Binder mutations against a LuxR family regulatory protein

The target was a LuxR family regulatory protein from Geodermatophilaceae, or possibly one domain of it.

Target sequence: MPSPPSTTPTAGVRPRSSLTGRDLEALRHLAAGRSTAAIAAAMSVSTNTVRTRIHRLQSKLDAPARDQVVPRARALGVL

Starting binder: QSEEEERQLSDAEMELINSTLARMSERAGRRFYRRTLRRMARRGPAAALEVYWLYKGALENKRRAAAA

Computed backbone of the complex, before any changes:
């Protein structure tokens, strides 16, 4: 029986330039205060893909929670 | 960066997994998830984690829709 995957990578802080164009697009929508549904419509993907991309943004920006993604991005200068 | 992109799921891969899970019953989706997770774990932990999030989200969507 497979388990949920464990632990994030341990070494190295990821550079801010590792954000893809799709990552930046999602980030701009979040900064504009758009809902998950509105982002999904704008990006022509499912809401599940948006949620997963937000998790990816959290990892790349070292943001501990969803509501910290935009503040973290602004602090790092990627917004 | 290139290495990370190769190890992570592409948008196309995420959408294919999403559409596949959306068409399946919960039982079939669980079997598909187990196979897919096993395959992606060989690629690396980031890809496996993304499969897990996609599955959890798909399951939540189905249960929310059933409760409506």
């Amino acid at each position: 029986m497979p388990s949920p995957p464990s632990t994030t990578p341990t070494a190295g802080v990821r550079p801010r330039s590792s954000l893809t164009g799709r990552d930046l697009e999602a980030l701009r929508h979040l900064a504009a205060g758009r809902s998950t549904a509105a982002i999904a419509a704008a990006m022509s993907v499912s809401t599940n893909t948006v949620r997963t991309r937000i998790h990816r943004l959290q990892s790349k920006l070292d943001a501990p929670a969803r509501d910290q993604v935009v503040p973290r991005a602004r602090a790092l200068g990627v917004l | 960066q290139s290495e990370e992109e190769e190890r992570q799921l592409s948008d196309a891969e995420m959408e294919l997994i999403n559409s596949t899970l959306a068409r399946m019953s919960e039982r079939a989706g669980r079997r598909f998830y187990r196979r897919t997770l096993r395959r992606m774990a060989r690629r690396g932990p980031a890809a496996a984690l993304e499969v897990y999030w996609l599955y959890k989200g798909a399951l939540e969507n189905k249960r929310r829709a059933a409760a409506a």

All structures and outcomes described here were computed, and no binding was measured.

1. The first candidate carried p.Glu4Lys + p.Leu54Trp + p.Asn61Arg. In the starting binder, Glu4 grazed target Ser18 and Lys60, Leu54 lay against target Thr52 and made a backbone hydrogen bond to Asn48, and Asn61 hydrogen-bonded to target Arg51. What these mutations did to predicted binding was weaken it greatly. No reliable pose emerged. Added positive charge near basic target residues, or the bulky tryptophan, may have been responsible.

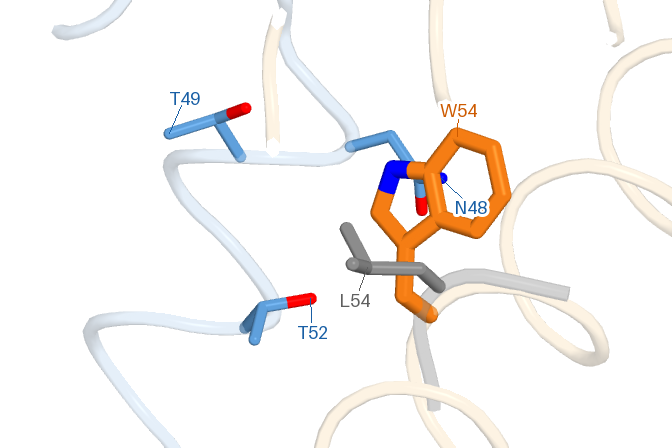
Mutation p.Leu54Trp overlaid on the earlier pose, with the old side chain gray, the new one orange, and target Asn48, Thr49 and Thr52 blue. Dashes in these pictures mark polar contacts in a single prediction; only those that persist from model to model count as bonds in the text.

2. In p.Gln1Asn + p.Glu5Gln + p.Asp11Glu, the replaced Gln1 had brushed target Ser17, Glu5 had no stable partner, and Asp11 had formed salt bridges with target Arg22 and Arg53. All told, this candidate was predicted to bind far more weakly and could not be placed with confidence. A longer acid at position 11 may have fitted the arginines poorly, but that mutation was not isolated.

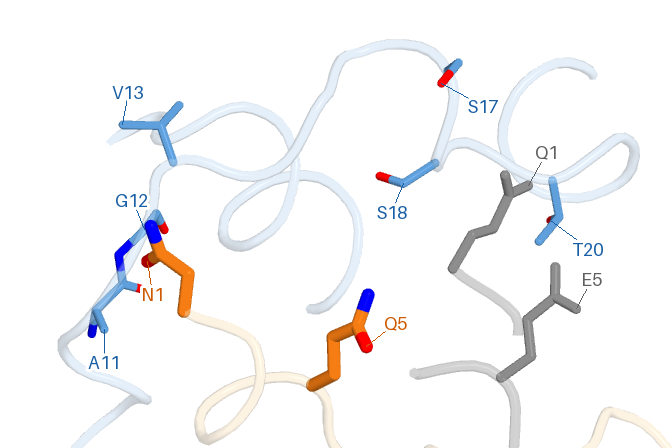
Mutations p.Gln1Asn + p.Glu5Gln overlaid on the earlier pose, with target Ser17, Ser18 and Thr20.

3. Mutation p.Met14Tyr replaced a helix 2 residue that rested on target Thr49 and Thr52. As a result, much of the predicted affinity was lost. No dependable pose remained, suggesting that a rigid ring could not fit where flexible methionine had.

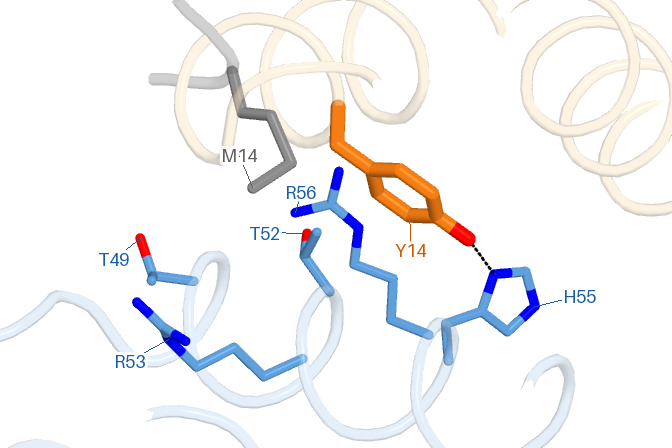
Mutation p.Met14Tyr with target Thr49, Thr52 and Arg53.

4. Mutation p.Asp11Met changed the helix 2 aspartate paired with target Arg22 and Arg53. Its predicted effect was to weaken binding. Met11 leaned on target Val45 and the pose shifted, with binder Gln8 gaining a hydrogen bond to target Arg56 and binder Arg64 leaving the like-charged target Arg51. These changes apparently did not repay the lost salt bridges.

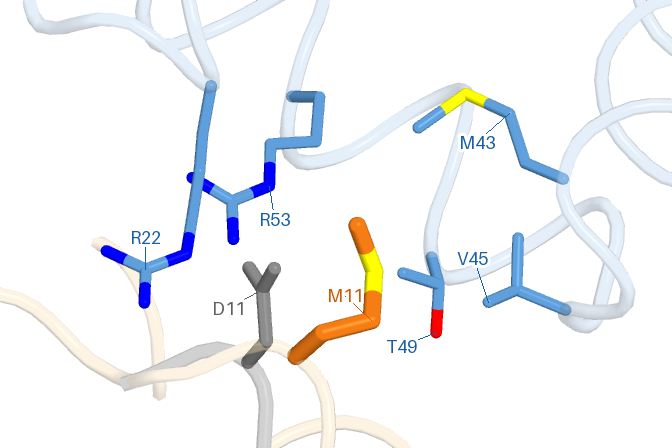
Mutation p.Asp11Met with target Arg22, Val45 and Arg53.

5. Mutation p.Glu50Asp shortened a helix 4 acid that touched target Thr52 and formed a salt bridge with Arg56. All told, the candidate was predicted to bind more strongly, and it replaced the starting design as the incumbent. Asp50 kept the bridge without the Thr52 contact. A shorter chain may pay less for being held in place, although the contacts alone did not explain the gain.

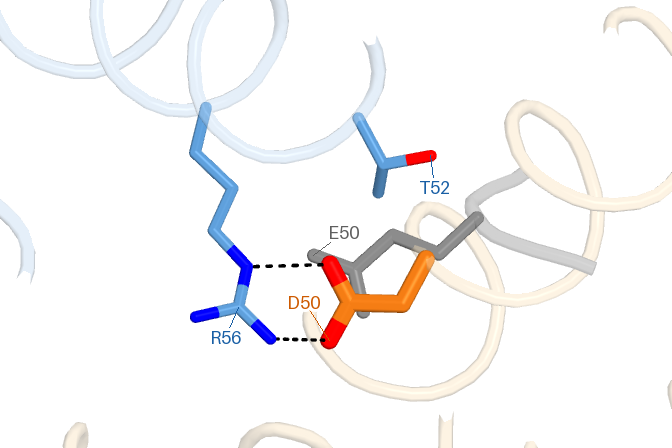
Mutation p.Glu50Asp with target Thr52 and Arg56.

6. Mutation p.Asp50Phe put an aromatic ring in place of the acid bridging to target Arg56. As a result, modelled affinity fell. Phe50 lay against target Thr52 and Arg56, and binder Asp11 added packing with target Arg22. However, the salt bridge disappeared, as did hydrogen bonds from binder Gln8 and Leu9 to target Lys60 and Arg56, respectively. Charge seemed more useful here than nonpolar surface.

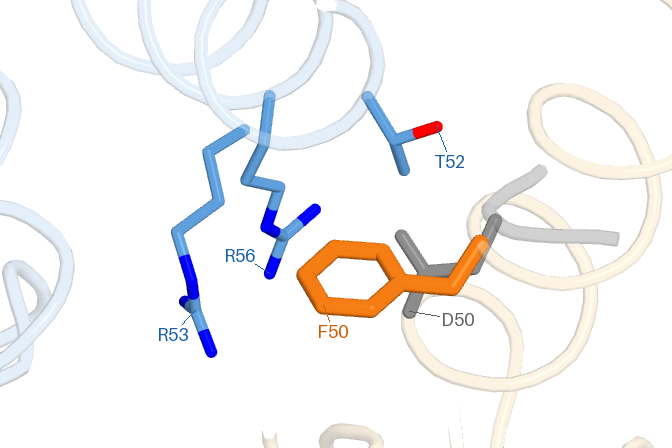
Mutation p.Asp50Phe with target Thr52, Arg53 and Arg56.

7. Mutation p.Trp53His altered the helix 4 residue covering target Thr52 and His55. What it did to computed binding was weaken it. His53 reached the same partners, so the difference may have come from its smaller, more polar ring burying less surface.

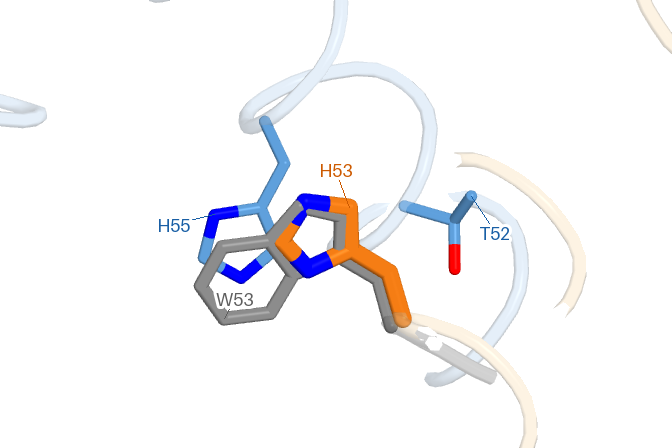
Mutation p.Trp53His with target Thr52 and His55.

8. The next candidate combined p.Gln8Asp + p.Trp53Tyr + p.Leu54Met. Loop residue Gln8 had touched target Arg56 and hydrogen-bonded to Lys60, Trp53 had covered target Thr52 and His55, and Leu54 had met target Asn48 and Thr52. All told, it was expected to bind more weakly. Asp8 formed salt bridges with target Arg56 and Lys60 but approached the like-charged Asp23, while Tyr53 and Met54 kept their predecessors' partners. Loss of the large tryptophan ring was a plausible cause, given candidate 7, but the effects could not be separated.

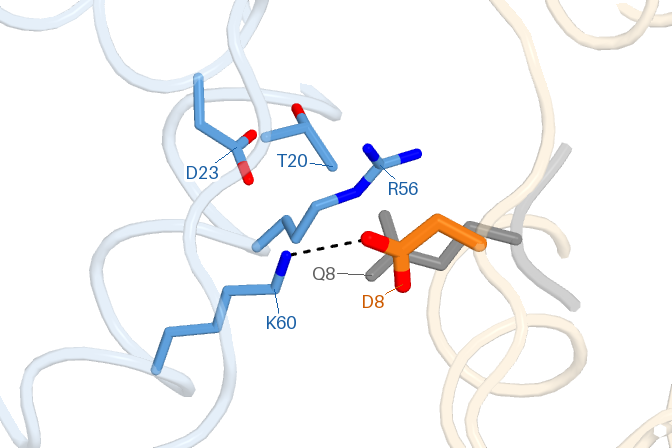
Mutation p.Gln8Asp with target Asp23, Arg56 and Lys60.

9. Mutation p.Glu15Arg reversed a charge in helix 2. Glu15 had nestled against target Val45 and Ser46, hydrogen-bonding to the Ser46 backbone and the Ser46 and Thr49 side chains. As a result of the mutation, predicted affinity declined. Arg15 found no lasting partner, and binder Asp11 lost touch with target Val45. This site probably needed a hydrogen-bond acceptor, which an arginine side chain does not supply.

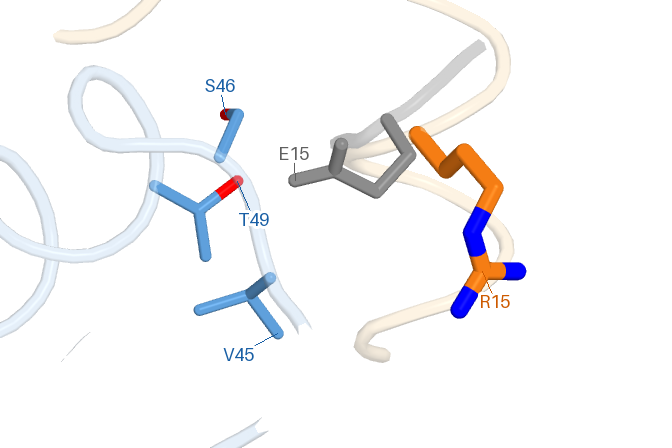
Mutation p.Glu15Arg with target Val45, Ser46 and Thr49.

10. Mutation p.Glu15Lys replaced the same partner of target Val45, Ser46 and Thr49. Its effect on modelled binding was to weaken it severely. Lys15 made no persistent contact, although binder Gln8 gained a hydrogen bond to target Arg56. The missing acceptor was again the likely cause, but the contacts did not show why the penalty exceeded arginine's.

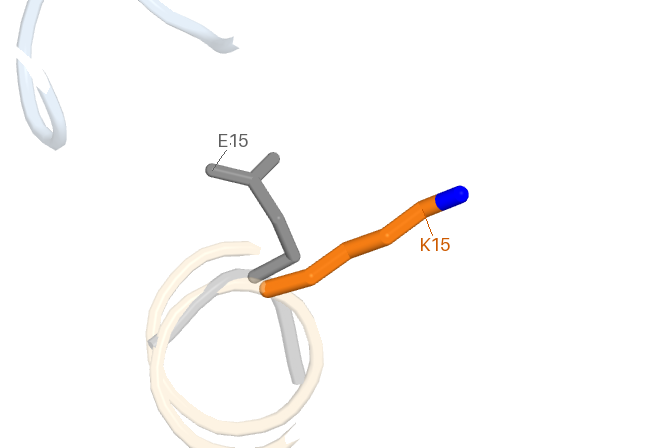
Mutation p.Glu15Lys with the old binder overlaid on the new pose and no target residue near enough to draw.

11. Mutation p.Gln8Glu added a charge to the loop residue that touched target Arg56 and hydrogen-bonded to Lys60. All told, this candidate was predicted to bind more strongly and became the incumbent. Glu8 formed salt bridges with both residues, which presumably outweighed its proximity to target Asp23 and the lost contact between binder Met14 and target Arg53. Aspartate had made the same bridges in candidate 8, where its shorter reach or the accompanying mutations may have cancelled any benefit.

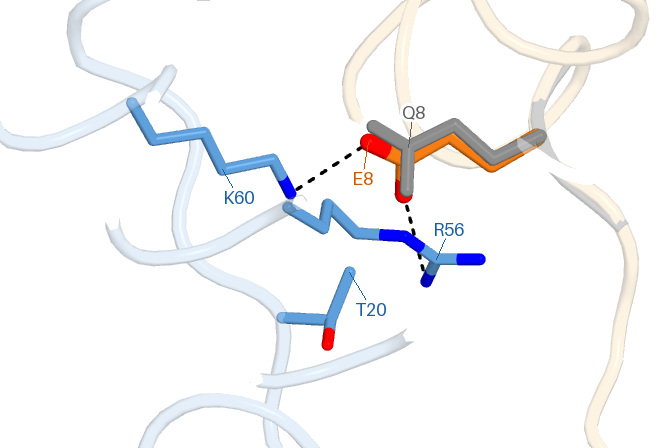
Mutation p.Gln8Glu with target Thr20, Arg56 and Lys60, the old binder overlaid on the new pose.

12. Mutation p.Tyr33Phe removed the hydroxyl from a helix 3 residue lying against target Pro2. As a result, predicted affinity was neither appreciably gained nor lost, and the incumbent stood. Phe33 had no stable target contact, suggesting that the Pro2 interaction was dispensable.

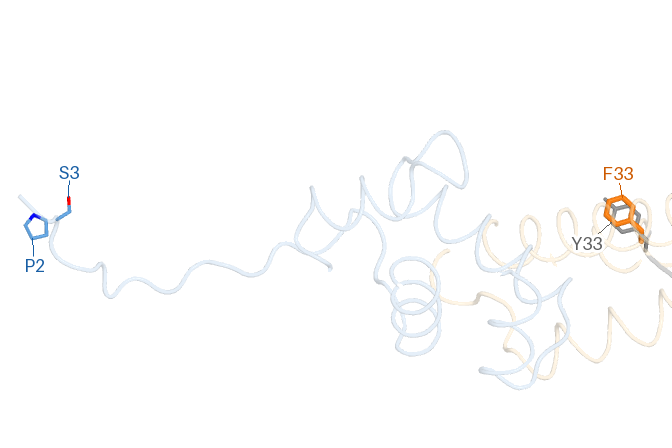
Mutation p.Tyr33Phe with target Pro2 and Ser3.

13. Mutation p.Pro45Ala changed a helix 4 residue with no regular partner on the target. What it did to predicted binding was leave it much as it was, and it was not retained. Ala45 likewise made no lasting contact, consistent with a position outside the interface.

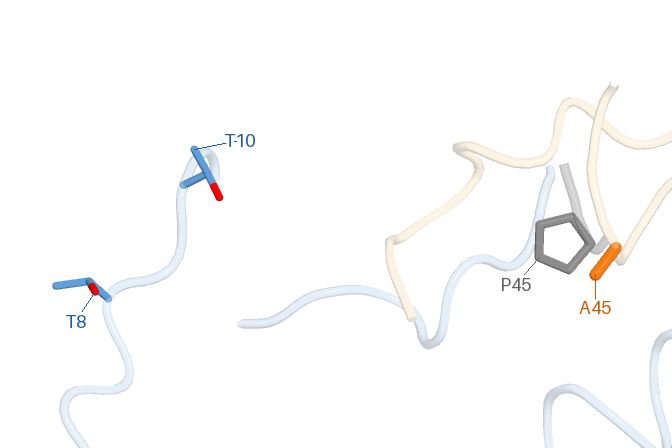
Mutation p.Pro45Ala with target Thr8 and Thr10.

14. Mutation p.Tyr33Met exchanged the ring beside target Pro2 for a flexible chain. All told, the candidate was computed to bind more weakly. Met33 lost the Pro2 contact, but so had the tolerated Phe33. An aromatic ring here may instead have supported the binder's own fold.

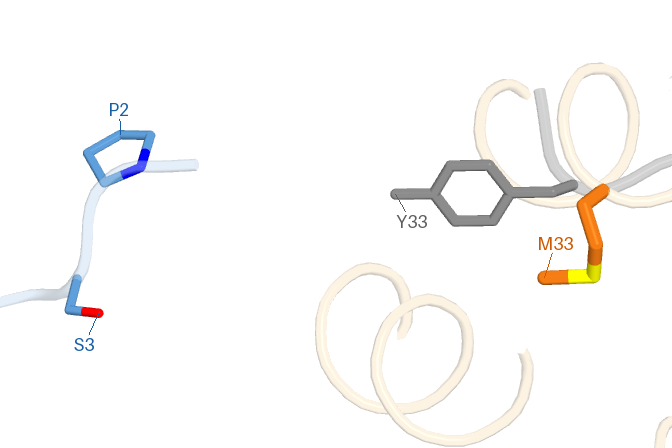
Mutation p.Tyr33Met with target Pro2 and Ser3.

15. Mutations p.Glu6Leu + p.Asn18Thr + p.Asn61Asp lay in helices 1, 2 and 4, respectively. Glu6 had no stable target partner, Asn18 hydrogen-bonded to target Ser46, Asn48 and Thr49, and Asn61 only grazed target Arg51. As a result of these mutations, predicted affinity was gained, and the candidate became the incumbent. Leu6 stayed uninvolved, Thr18 touched and hydrogen-bonded to target Asn48, and Asp61 formed a salt bridge with target Arg51. Binder Glu4 also engaged target Ser17, and binder Met14 regained target Arg53. The new charge pair may have helped, but no single mutation could be credited.

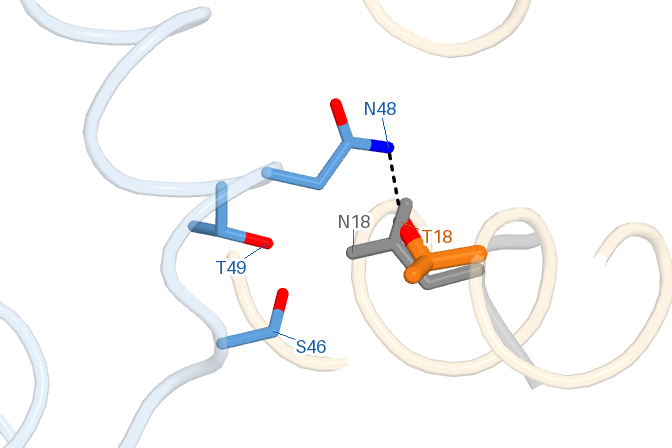
Mutation p.Asn18Thr with target Ser46, Asn48 and Thr49.

16. Mutation p.Asp50Glu restored the original residue at the salt bridge to target Arg56. Its predicted effect was to leave binding about the same, so Asp50 stayed. Glu50 kept the bridge and recovered target Thr52, while binder Glu4 lost target Ser17 and binder Gly57 lost a backbone hydrogen bond to target Arg51. Aspartate's earlier advantage thus appeared to depend on the surrounding sequence.

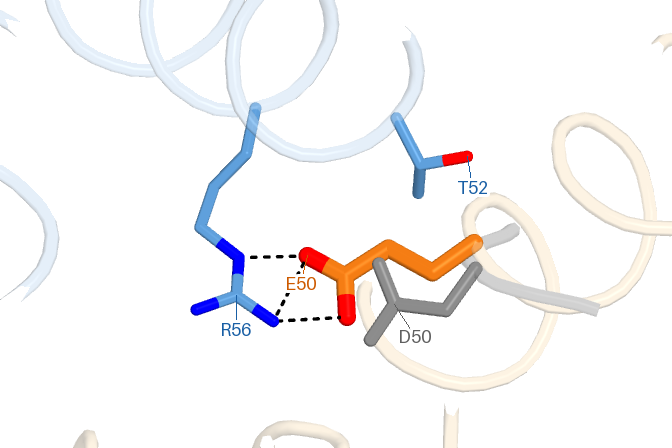
Mutation p.Asp50Glu with target Thr52 and Arg56.

17. Mutation p.Lys56Pro replaced a binder residue in helix 4 that made no sustained target contact. All told, this candidate was predicted to bind far more weakly, and it yielded no reliable pose. Proline lacks the backbone amide hydrogen that a helix uses, and probably distorted the segment carrying binder Trp53, Leu54 and Asp61.

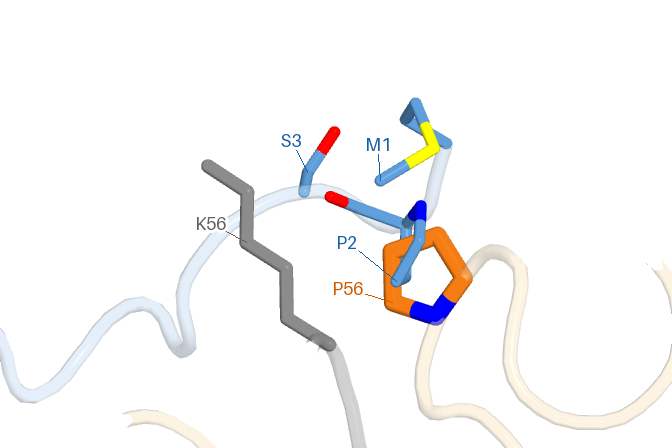
Mutation p.Lys56Pro overlaid on the earlier pose, with target Met1, Pro2 and Ser3.

The best design was candidate 15, carrying p.Glu6Leu + p.Gln8Glu + p.Asn18Thr + p.Glu50Asp + p.Asn61Asp. Its interface was modelled with confidence, and it was predicted to bind far better than the starting design.

Final binder: QSEEELRELSDAEMELITSTLARMSERAGRRFYRRTLRRMARRGPAAALDVYWLYKGALEDKRRAAAA

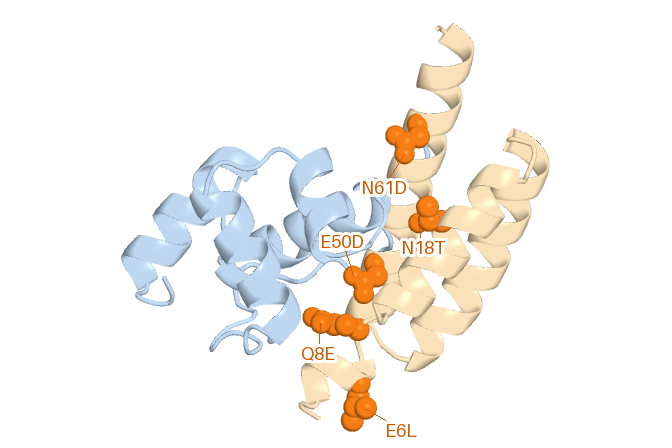
The final complex, with the target pale blue, the binder pale orange and side chains that differ from the start as orange spheres.

Overall, the predictions favored binder acids facing the target's basic residues: Glu8 for Arg56 and Lys60, Asp11 for Arg22 and Arg53, and either acid at position 50 for Arg56. Binder Asp61, opposite target Arg51, and binder Thr18, opposite target Asn48, were supported only as part of a combination. The predictions also favored binder Glu15 as an acceptor for target Ser46 and Thr49, flexible Met14 against target Thr49 and Thr52, and the large Trp53 ring over target Thr52 and His55, with binder Leu54 alongside and an aromatic residue at binder position 33. In the binder, they disfavored positive charge at 15, nonpolar replacements at 11 or 50, tyrosine at 14, a smaller ring at 53, and proline in the middle of helix 4.